# Substitutions in a minibinder against clostridial ZapA

The binder covered a largely helical surface of the cell division protein ZapA from Clostridia. Aliphatic side chains lined the middle of this site, with a loop at one end and a phenylalanine among charged residues at the other. The binder, a 64-residue miniprotein, met this surface with its second and third helices.

Target sequence: MKNRIKISVDGKSFTLVGEETEAHMQAVAAYIHKKIGEIRTNAAAVKLDTSLAYVLAALNVADDYFKEKDKNAELEGRNLGLRARLEELTSQLDKTKAELDEAKAELVELTDDQWQETAGQLVLNQKEETVSRGDEEDQKLPPGDLKVADLNSTDSNAMSLKGGQTGKNAAKKSKKDKYRRR

Starting binder sequence: SLKEELEALMEEGREAEKNGEDVTDTLRDALDTFLEVMMSGEYSEEENEKIFREFIKFIKFLLQ

Modelled complex:
Amino acid sequence: MKNRIKISVDGKSFTLVGEETEAHMQAVAAYIHKKIGEIRTNAAAVKLDTSLAYVLAALNVADDYFKEKDKNAELEGRNLGLRARLEELTSQLDKTKAELDEAKAELVELTDDQWQETAGQLVLNQKEETVSRGDEEDQKLPPGDLKVADLNSTDSNAMSLKGGQTGKNAAKKSKKDKYRRR
Amino acid sequence: SLKEELEALMEEGREAEKNGEDVTDTLRDALDTFLEVMMSGEYSEEENEKIFREFIKFIKFLLQ
């Protein structure tokens, strides 16, 4: 209740008091002025008085409102569908990442078992040349640098997309202005 | 009914427009009847919205 804003509509001056900005109220005045002008220009009726022109303009403004209401409902439906799809894809990504991590861990275990078996077999073969067998202290795994590093090198690149896809970007597309037509 | 009266006036206006006749009196009568329909309380909000949308189509046809 602060702003006293003078507008002009159809050649008439009005003072409005409210909390809306001057830019907003001037836009409203221009919109109504245009609607009245369209009625006066398009009507072939000889006796289109001011009262009739204003009612017809008000009806056209109301029609614009209902059309925007319908469009807003459609956009809300699309927004909900997109958000549901995003959640589904995010869940699929998390599941795929978990499956990948599990497969990496199994591969590491299988590779380590192969190293232990290979090392044990080599020692056993050497022991058979010299006689004895009972060589379990040679169970140390040869370290395979190349196995673990290769599997991990891509994690940060592909699997950290959740932060960039959250609602912050979606919220940026939501309503900025309450009078915006759609 | 008021709704039937409105529909008859709108049809009359459409025919007058097609024939190149003056539609001023029919438009005023249709507008008065439309406002009476909206203010009557006889129709639901959903019915009033439907009637309003039809009336707007009529207005736009006359004022092309």

All structures and binding effects described here were computed, and none was measured. Each round altered the working design, meaning the best binder found up to that point.

## Round 1: isoleucine in place of Asp32

Isoleucine replaced Asp32, a residue of the binder's second helix with no steady target contact. The predicted effect on binding was detrimental, and the starting design was kept. The variant could not be placed confidently on the target, and the contacts did not explain why.

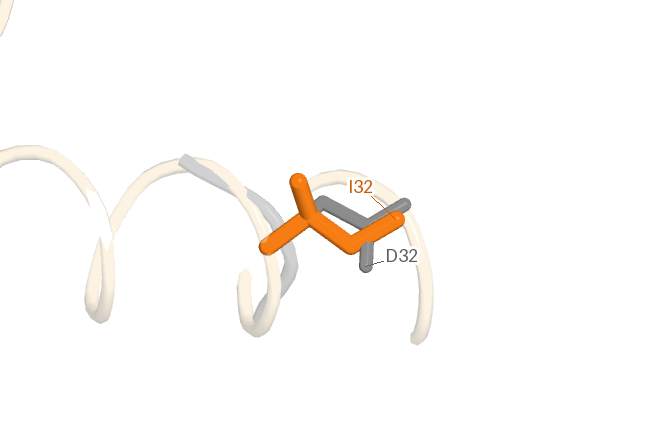
Isoleucine (orange) in place of Asp32 (gray), with no target residue, blue in other close-ups, near enough to be drawn. Dashes in these pictures mark polar contacts in a single prediction; the description keeps to bonds found in a majority of the models.

## Round 2: aspartate in place of Arg28 and Arg53

Both arginines became aspartate. Arg28, in the second helix, had formed a salt bridge with target Asp49, hydrogen-bonded to the Lys47 backbone and touched Leu52. Arg53, in the third, had paired with target Asp70. The resulting binder was a far weaker predicted hit than the working design. No reliable complex emerged, plausibly because both charge reversals set acid against acid.

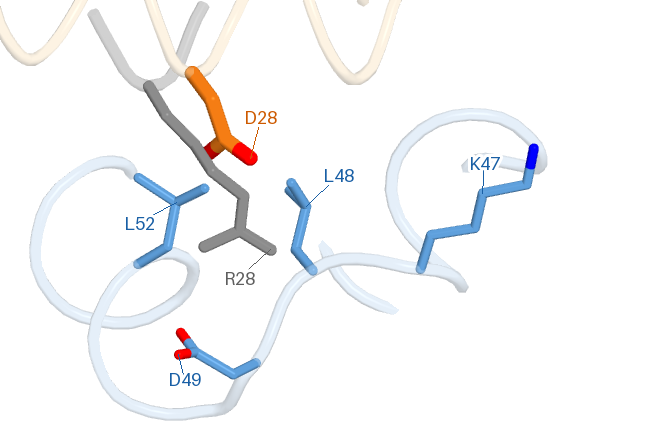
Aspartate in place of Arg28, with target Lys47, Asp49 and Leu52.

## Round 3: isoleucine in place of Arg28, threonine in place of Glu49

Isoleucine replaced Arg28, the partner of target Asp49, and threonine replaced third-helix Glu49, which lay against target Phe66 near Asp70. Prediction placed the pair far below the working design. The binding mode was uncertain. Loss of the arginine's polar contacts may have contributed, although neither substitution was tested alone.

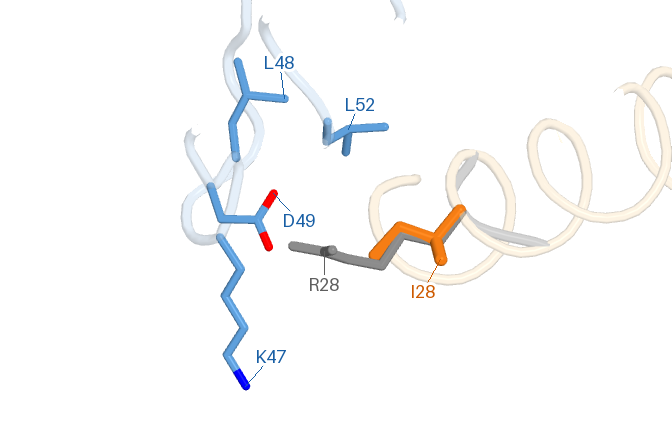
Isoleucine in place of Arg28, overlaid on the earlier design's pose, with target Lys47, Asp49 and Leu52.

## Round 4: glutamate in place of Phe52, phenylalanine in place of Leu63

In the third helix, Phe52, which touched target Leu59, Ala62, Asp63 and Phe66, became glutamate, while Leu63, beside target Ala43, became phenylalanine. The computed effect was detrimental. No dependable arrangement was found. A carboxylate would probably suit that partly nonpolar, partly acidic patch poorly.

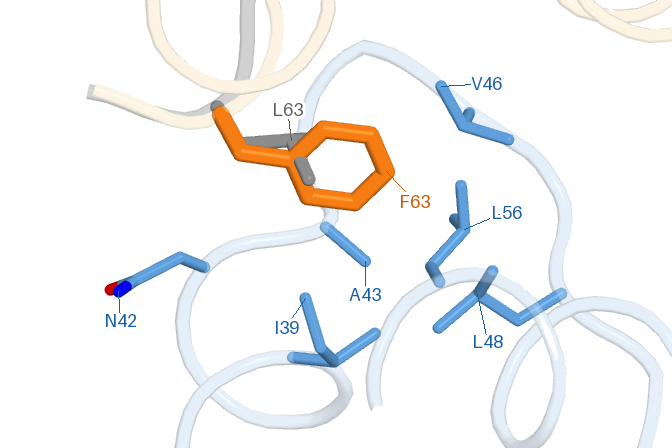
Phenylalanine in place of Leu63, with target Ile39, Ala43 and Val46.

## Round 5: leucine in place of Arg53, tyrosine in place of Phe55

Leucine replaced Arg53, which bridged to target Asp70, and tyrosine replaced nearby Phe55, which rested on target Leu59. This binder was predicted to be a much weaker hit. Its placement was unresolved, and either the lost charge or a hydroxyl beside a nonpolar surface could have been responsible.

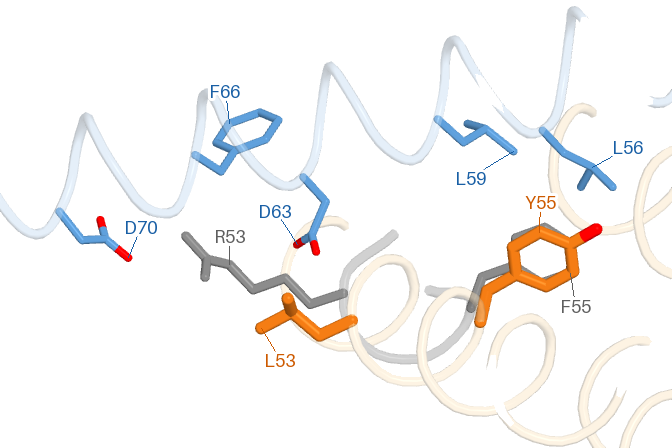
Leucine in place of Arg53 and tyrosine in place of Phe55, with target Leu59, Asp63 and Asp70.

## Round 6: valine in place of Ile56, alanine in place of Leu63

Two third-helix residues were shortened: Ile56, against target Leu59 and Asp63, to valine, and Leu63, against target Ala43, to alanine. Modelling ranked the variant below the working design. It yielded no trustworthy complex, perhaps because too much nonpolar surface had been removed.

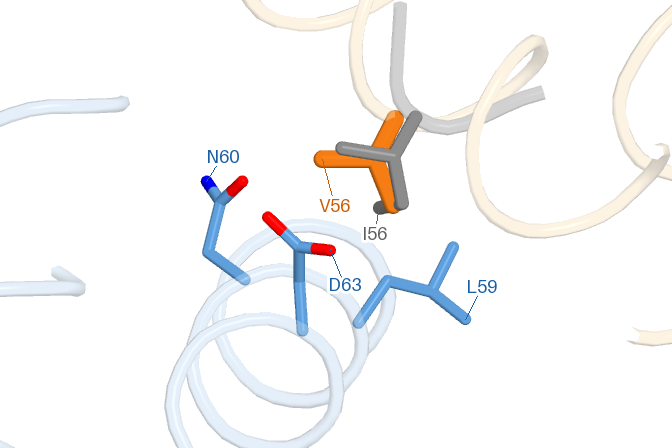
Valine in place of Ile56, with target Leu59, Asn60 and Asp63.

## Round 7: valine in place of Leu27, proline in place of Ile56

Valine replaced second-helix Leu27, which grazed target Leu56, and proline replaced binder Ile56, which met target Leu59 and Asp63. The predicted effect was strongly detrimental. No clear binding mode remained. Proline lacks a backbone amide hydrogen and may have disrupted the third helix, though its effect was not isolated.

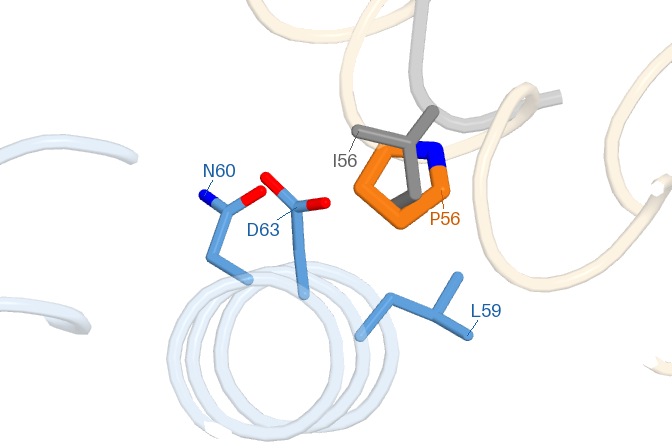
Proline in place of Ile56, with target Leu59, Asn60 and Asp63.

## Round 8: isoleucine in place of Glu49, tyrosine in place of Phe52

Glu49 and Phe52, which both touched target Phe66, became isoleucine and tyrosine respectively. The binder carrying them was a weaker computed hit. Its position was doubtful, leaving the cost of burying a hydroxyl as only one possible explanation.

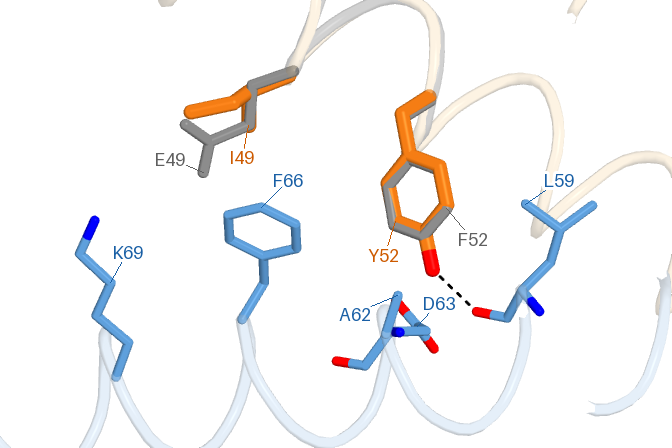
Isoleucine in place of Glu49 and tyrosine in place of Phe52, with target Leu59, Ala62, Asp63 and Phe66.

## Round 9: phenylalanine in place of Arg53

Arg53, the partner of target Asp70, was changed alone to phenylalanine. Prediction put this variant below the working design, which was still the starting sequence. No convincing complex was obtained. Together with rounds 2 and 5, this suggested that the position needed a positive charge facing the target's acidic patch.

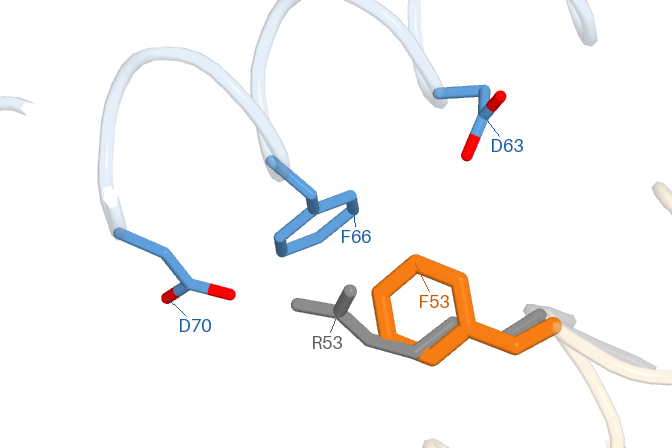
Phenylalanine in place of Arg53, with target Asp63, Phe66 and Asp70.

## Round 10: alanine in place of Glu17, valine in place of Ile56

Alanine replaced first-helix Glu17, which had no steady target contact, and valine replaced Ile56, which touched target Leu59 and Asp63. The modelled effect was favorable, and both substitutions entered the working design.

Ala17 stayed off the interface, and Val56 retained only the Asp63 contact. Elsewhere, binder Val23 gained a backbone-to-backbone hydrogen bond with target Ala45, and binder Leu63 reached target Ile39. The binder may have settled differently, but neither substitution could be credited alone. In hindsight, Ala63 became the likelier liability in round 6.

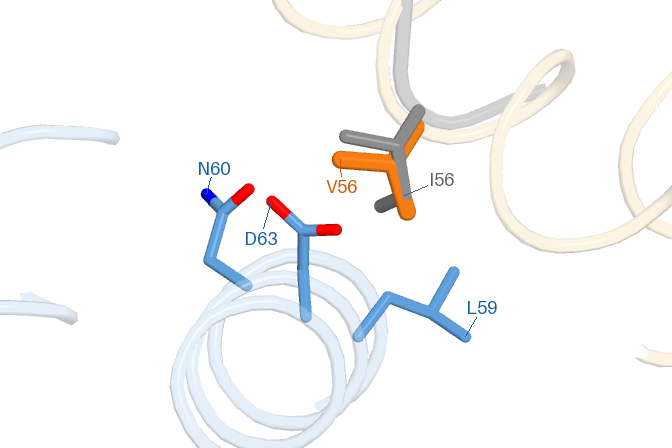
Valine in place of Ile56, with target Leu59, Asn60 and Asp63.

## Round 11: phenylalanine in place of Leu31, lysine in place of Glu49

Second-helix Leu31, which lay on target Val55, became phenylalanine, and Glu49, on target Phe66, became lysine. This binder was a far weaker predicted hit and was set aside. It had no well-defined placement. The ring may have crowded the interface center, although the charge reversal could also have mattered.

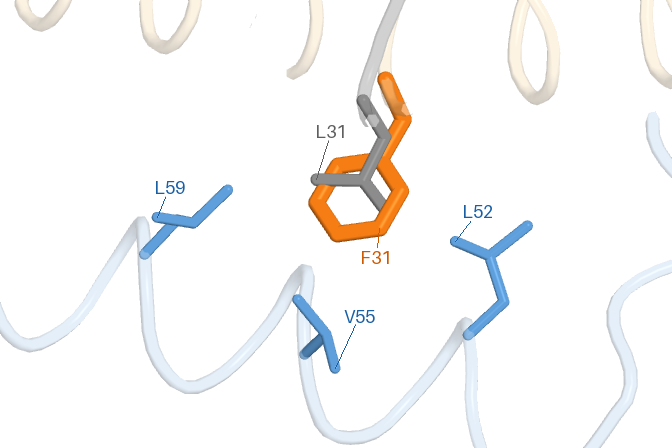
Phenylalanine in place of Leu31, with target Leu52, Val55 and Leu59.

## Round 12: phenylalanine in place of Leu35, methionine in place of Glu49

Phenylalanine replaced second-helix Leu35, which made no lasting target contact, and methionine replaced Glu49 beside target Phe66. Computation placed the pair above the working design, and both were carried forward.

Phe35 reached target Val55, and Met49 kept the contact with target Phe66, which binder Phe52 lost. The larger ring probably extended the nonpolar interface, and methionine may have suited an aromatic neighbor better than glutamate did. Their separate contributions were unknown.

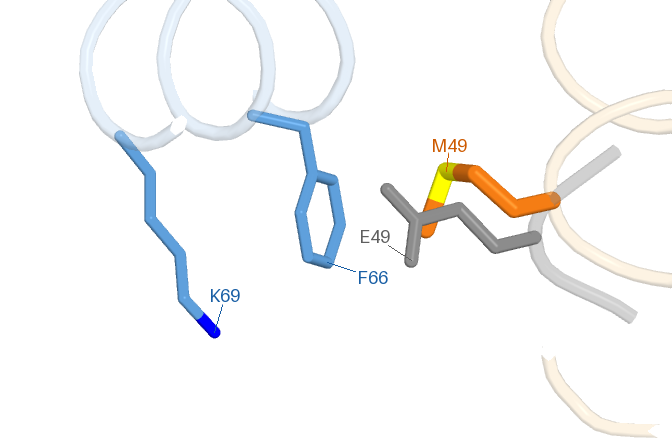
Methionine in place of Glu49, with target Phe66 and Lys69.

## Round 13: serine in place of Asp22, leucine in place of Phe34

Loop residue Asp22, which brushed target Ala45 and Lys47, became serine, and second-helix Phe34, against target Leu59, became leucine. The expected effect on binding was strongly detrimental, and neither was kept.

Ser22 made no steady contact, and Leu34 scarcely reached Leu59. Binder Val23 and Thr24 lost their hold on target Ala45 and Lys47, including the backbone hydrogen bond. New contacts from binder Val23 and Leu27 to target Val46 and Leu52 apparently did not compensate.

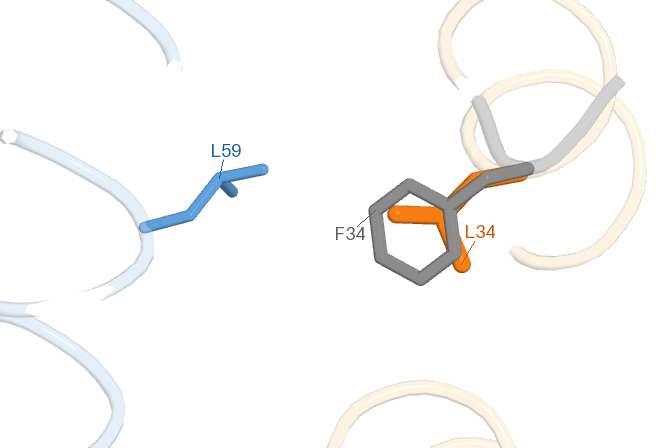
Leucine in place of Phe34, with target Leu59.

## Round 14: phenylalanine in place of Leu63

Phenylalanine alone replaced Leu63, which by then touched target Ile39, Asn42, Ala43 and Val46. This binder was a stronger predicted hit and became the working design.

Phe63 kept those neighbors, added target Leu48 and Leu56, and made a backbone hydrogen bond to Asn42. Binder Leu27 also settled against target Leu56. The ring probably filled this mostly nonpolar pocket more completely, which pointed to Glu52 as the likelier problem in round 4.

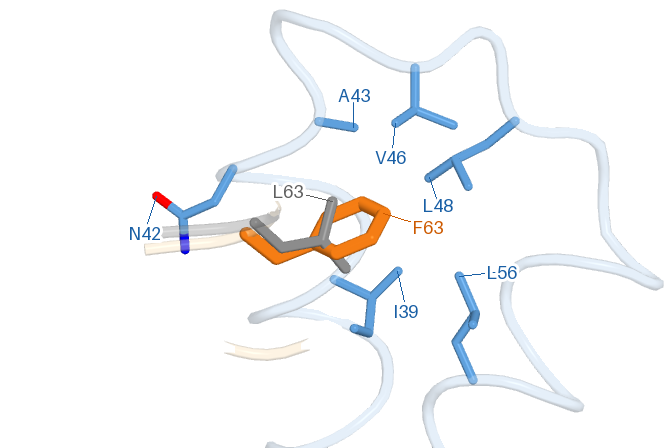
Phenylalanine in place of Leu63, with target Ile39, Asn42, Ala43, Val46, Leu48 and Leu56.

## Round 15: phenylalanine in place of Leu31, tyrosine in place of Phe63

Leu31, on target Val55, became phenylalanine, and Phe63, in the pocket around target Ile39, became tyrosine. Modelling placed the variant far below the working design.

Phe31 touched target Leu52, Val55, Leu56 and Leu59, but binder Leu27 and Ile59 lost target Leu56 and Leu59 respectively. Tyr63 kept the pocket contacts without the hydrogen bond. As in round 11, a ring at position 31 may have displaced its neighbors, although the added hydroxyl could have shared the cost.

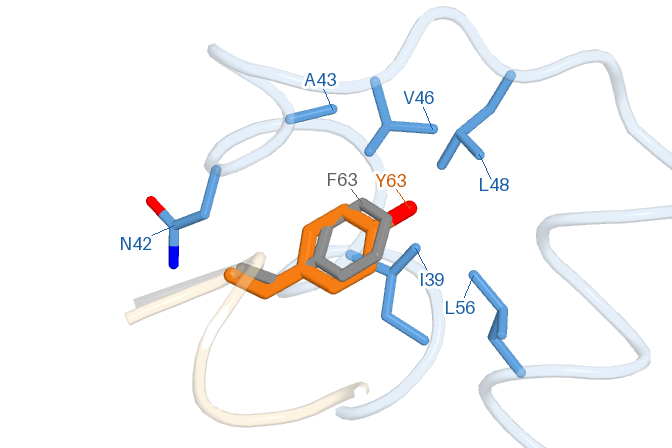
Tyrosine in place of Phe63, with target Ile39, Asn42, Leu48 and Leu56.

## Round 16: valine in place of Leu31, glycine in place of Ile59

Valine replaced Leu31, against target Val55, and glycine replaced third-helix Ile59, against target Leu56 and Leu59. The predicted effect was strongly detrimental, and the working design stood.

Val31 met target Leu52 instead, and Gly59 had no steady contact. Binder Phe52 and Val56 picked up target Leu59, while Val23 and Thr24 lost their contacts with the target loop. Glycine may have left a cavity and loosened the helix, though the shorter valine could also have contributed.

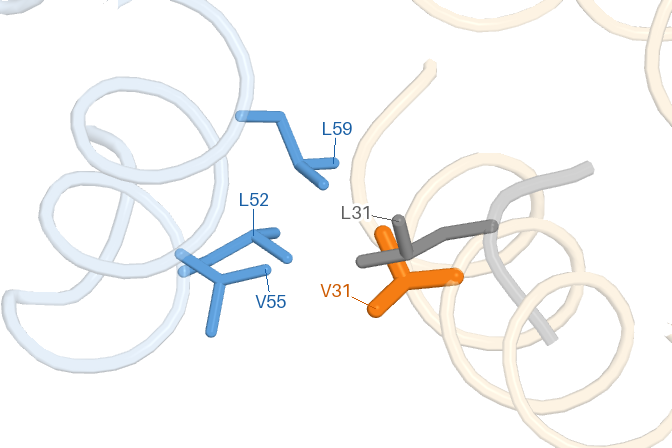
Valine in place of Leu31, with target Leu52, Val55 and Leu59.

## The final design and what the target favored

The best design came from round 14 and ranked far above the start in predicted binding. It carried Ala17, Phe35, Met49, Val56 and Phe63, and its interface was modelled with confidence.

Final binder sequence: SLKEELEALMEEGREAAKNGEDVTDTLRDALDTFFEVMMSGEYSEEENMKIFREFVKFIKFLFQ

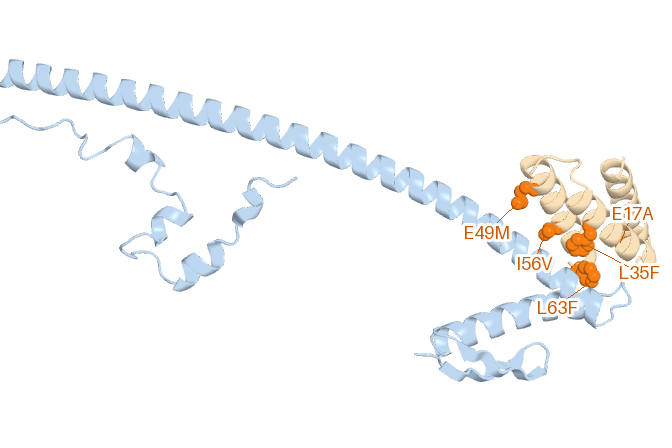
The final complex, with the target pale blue, the binder pale orange and the side chains differing from the start as orange spheres.

The predictions favored a nonpolar center, with binder Leu27, Leu31, Phe34, Phe35, Phe55 and Ile59 covering target Val55, Leu56 and Leu59. At one end, they favored phenylalanine at binder position 63, hydrogen bonds from Val23 and Thr24 to the target loop backbone, and Arg28 opposite target Asp49. At the other, binder Met49, Phe52 and Val56 supplied nonpolar packing, while Arg53 paired with target Asp63 and Asp70, and binder Lys60 with Asp63.

The predictions disfavored variants that removed either interface arginine, resized Leu31, shortened Phe34, made the phenylalanine positions more polar, or put proline or glycine in the third helix. Most of these lessons rested on paired substitutions. Only the preferences for Asp32 over isoleucine, Arg53 over phenylalanine and Phe63 over leucine were isolated.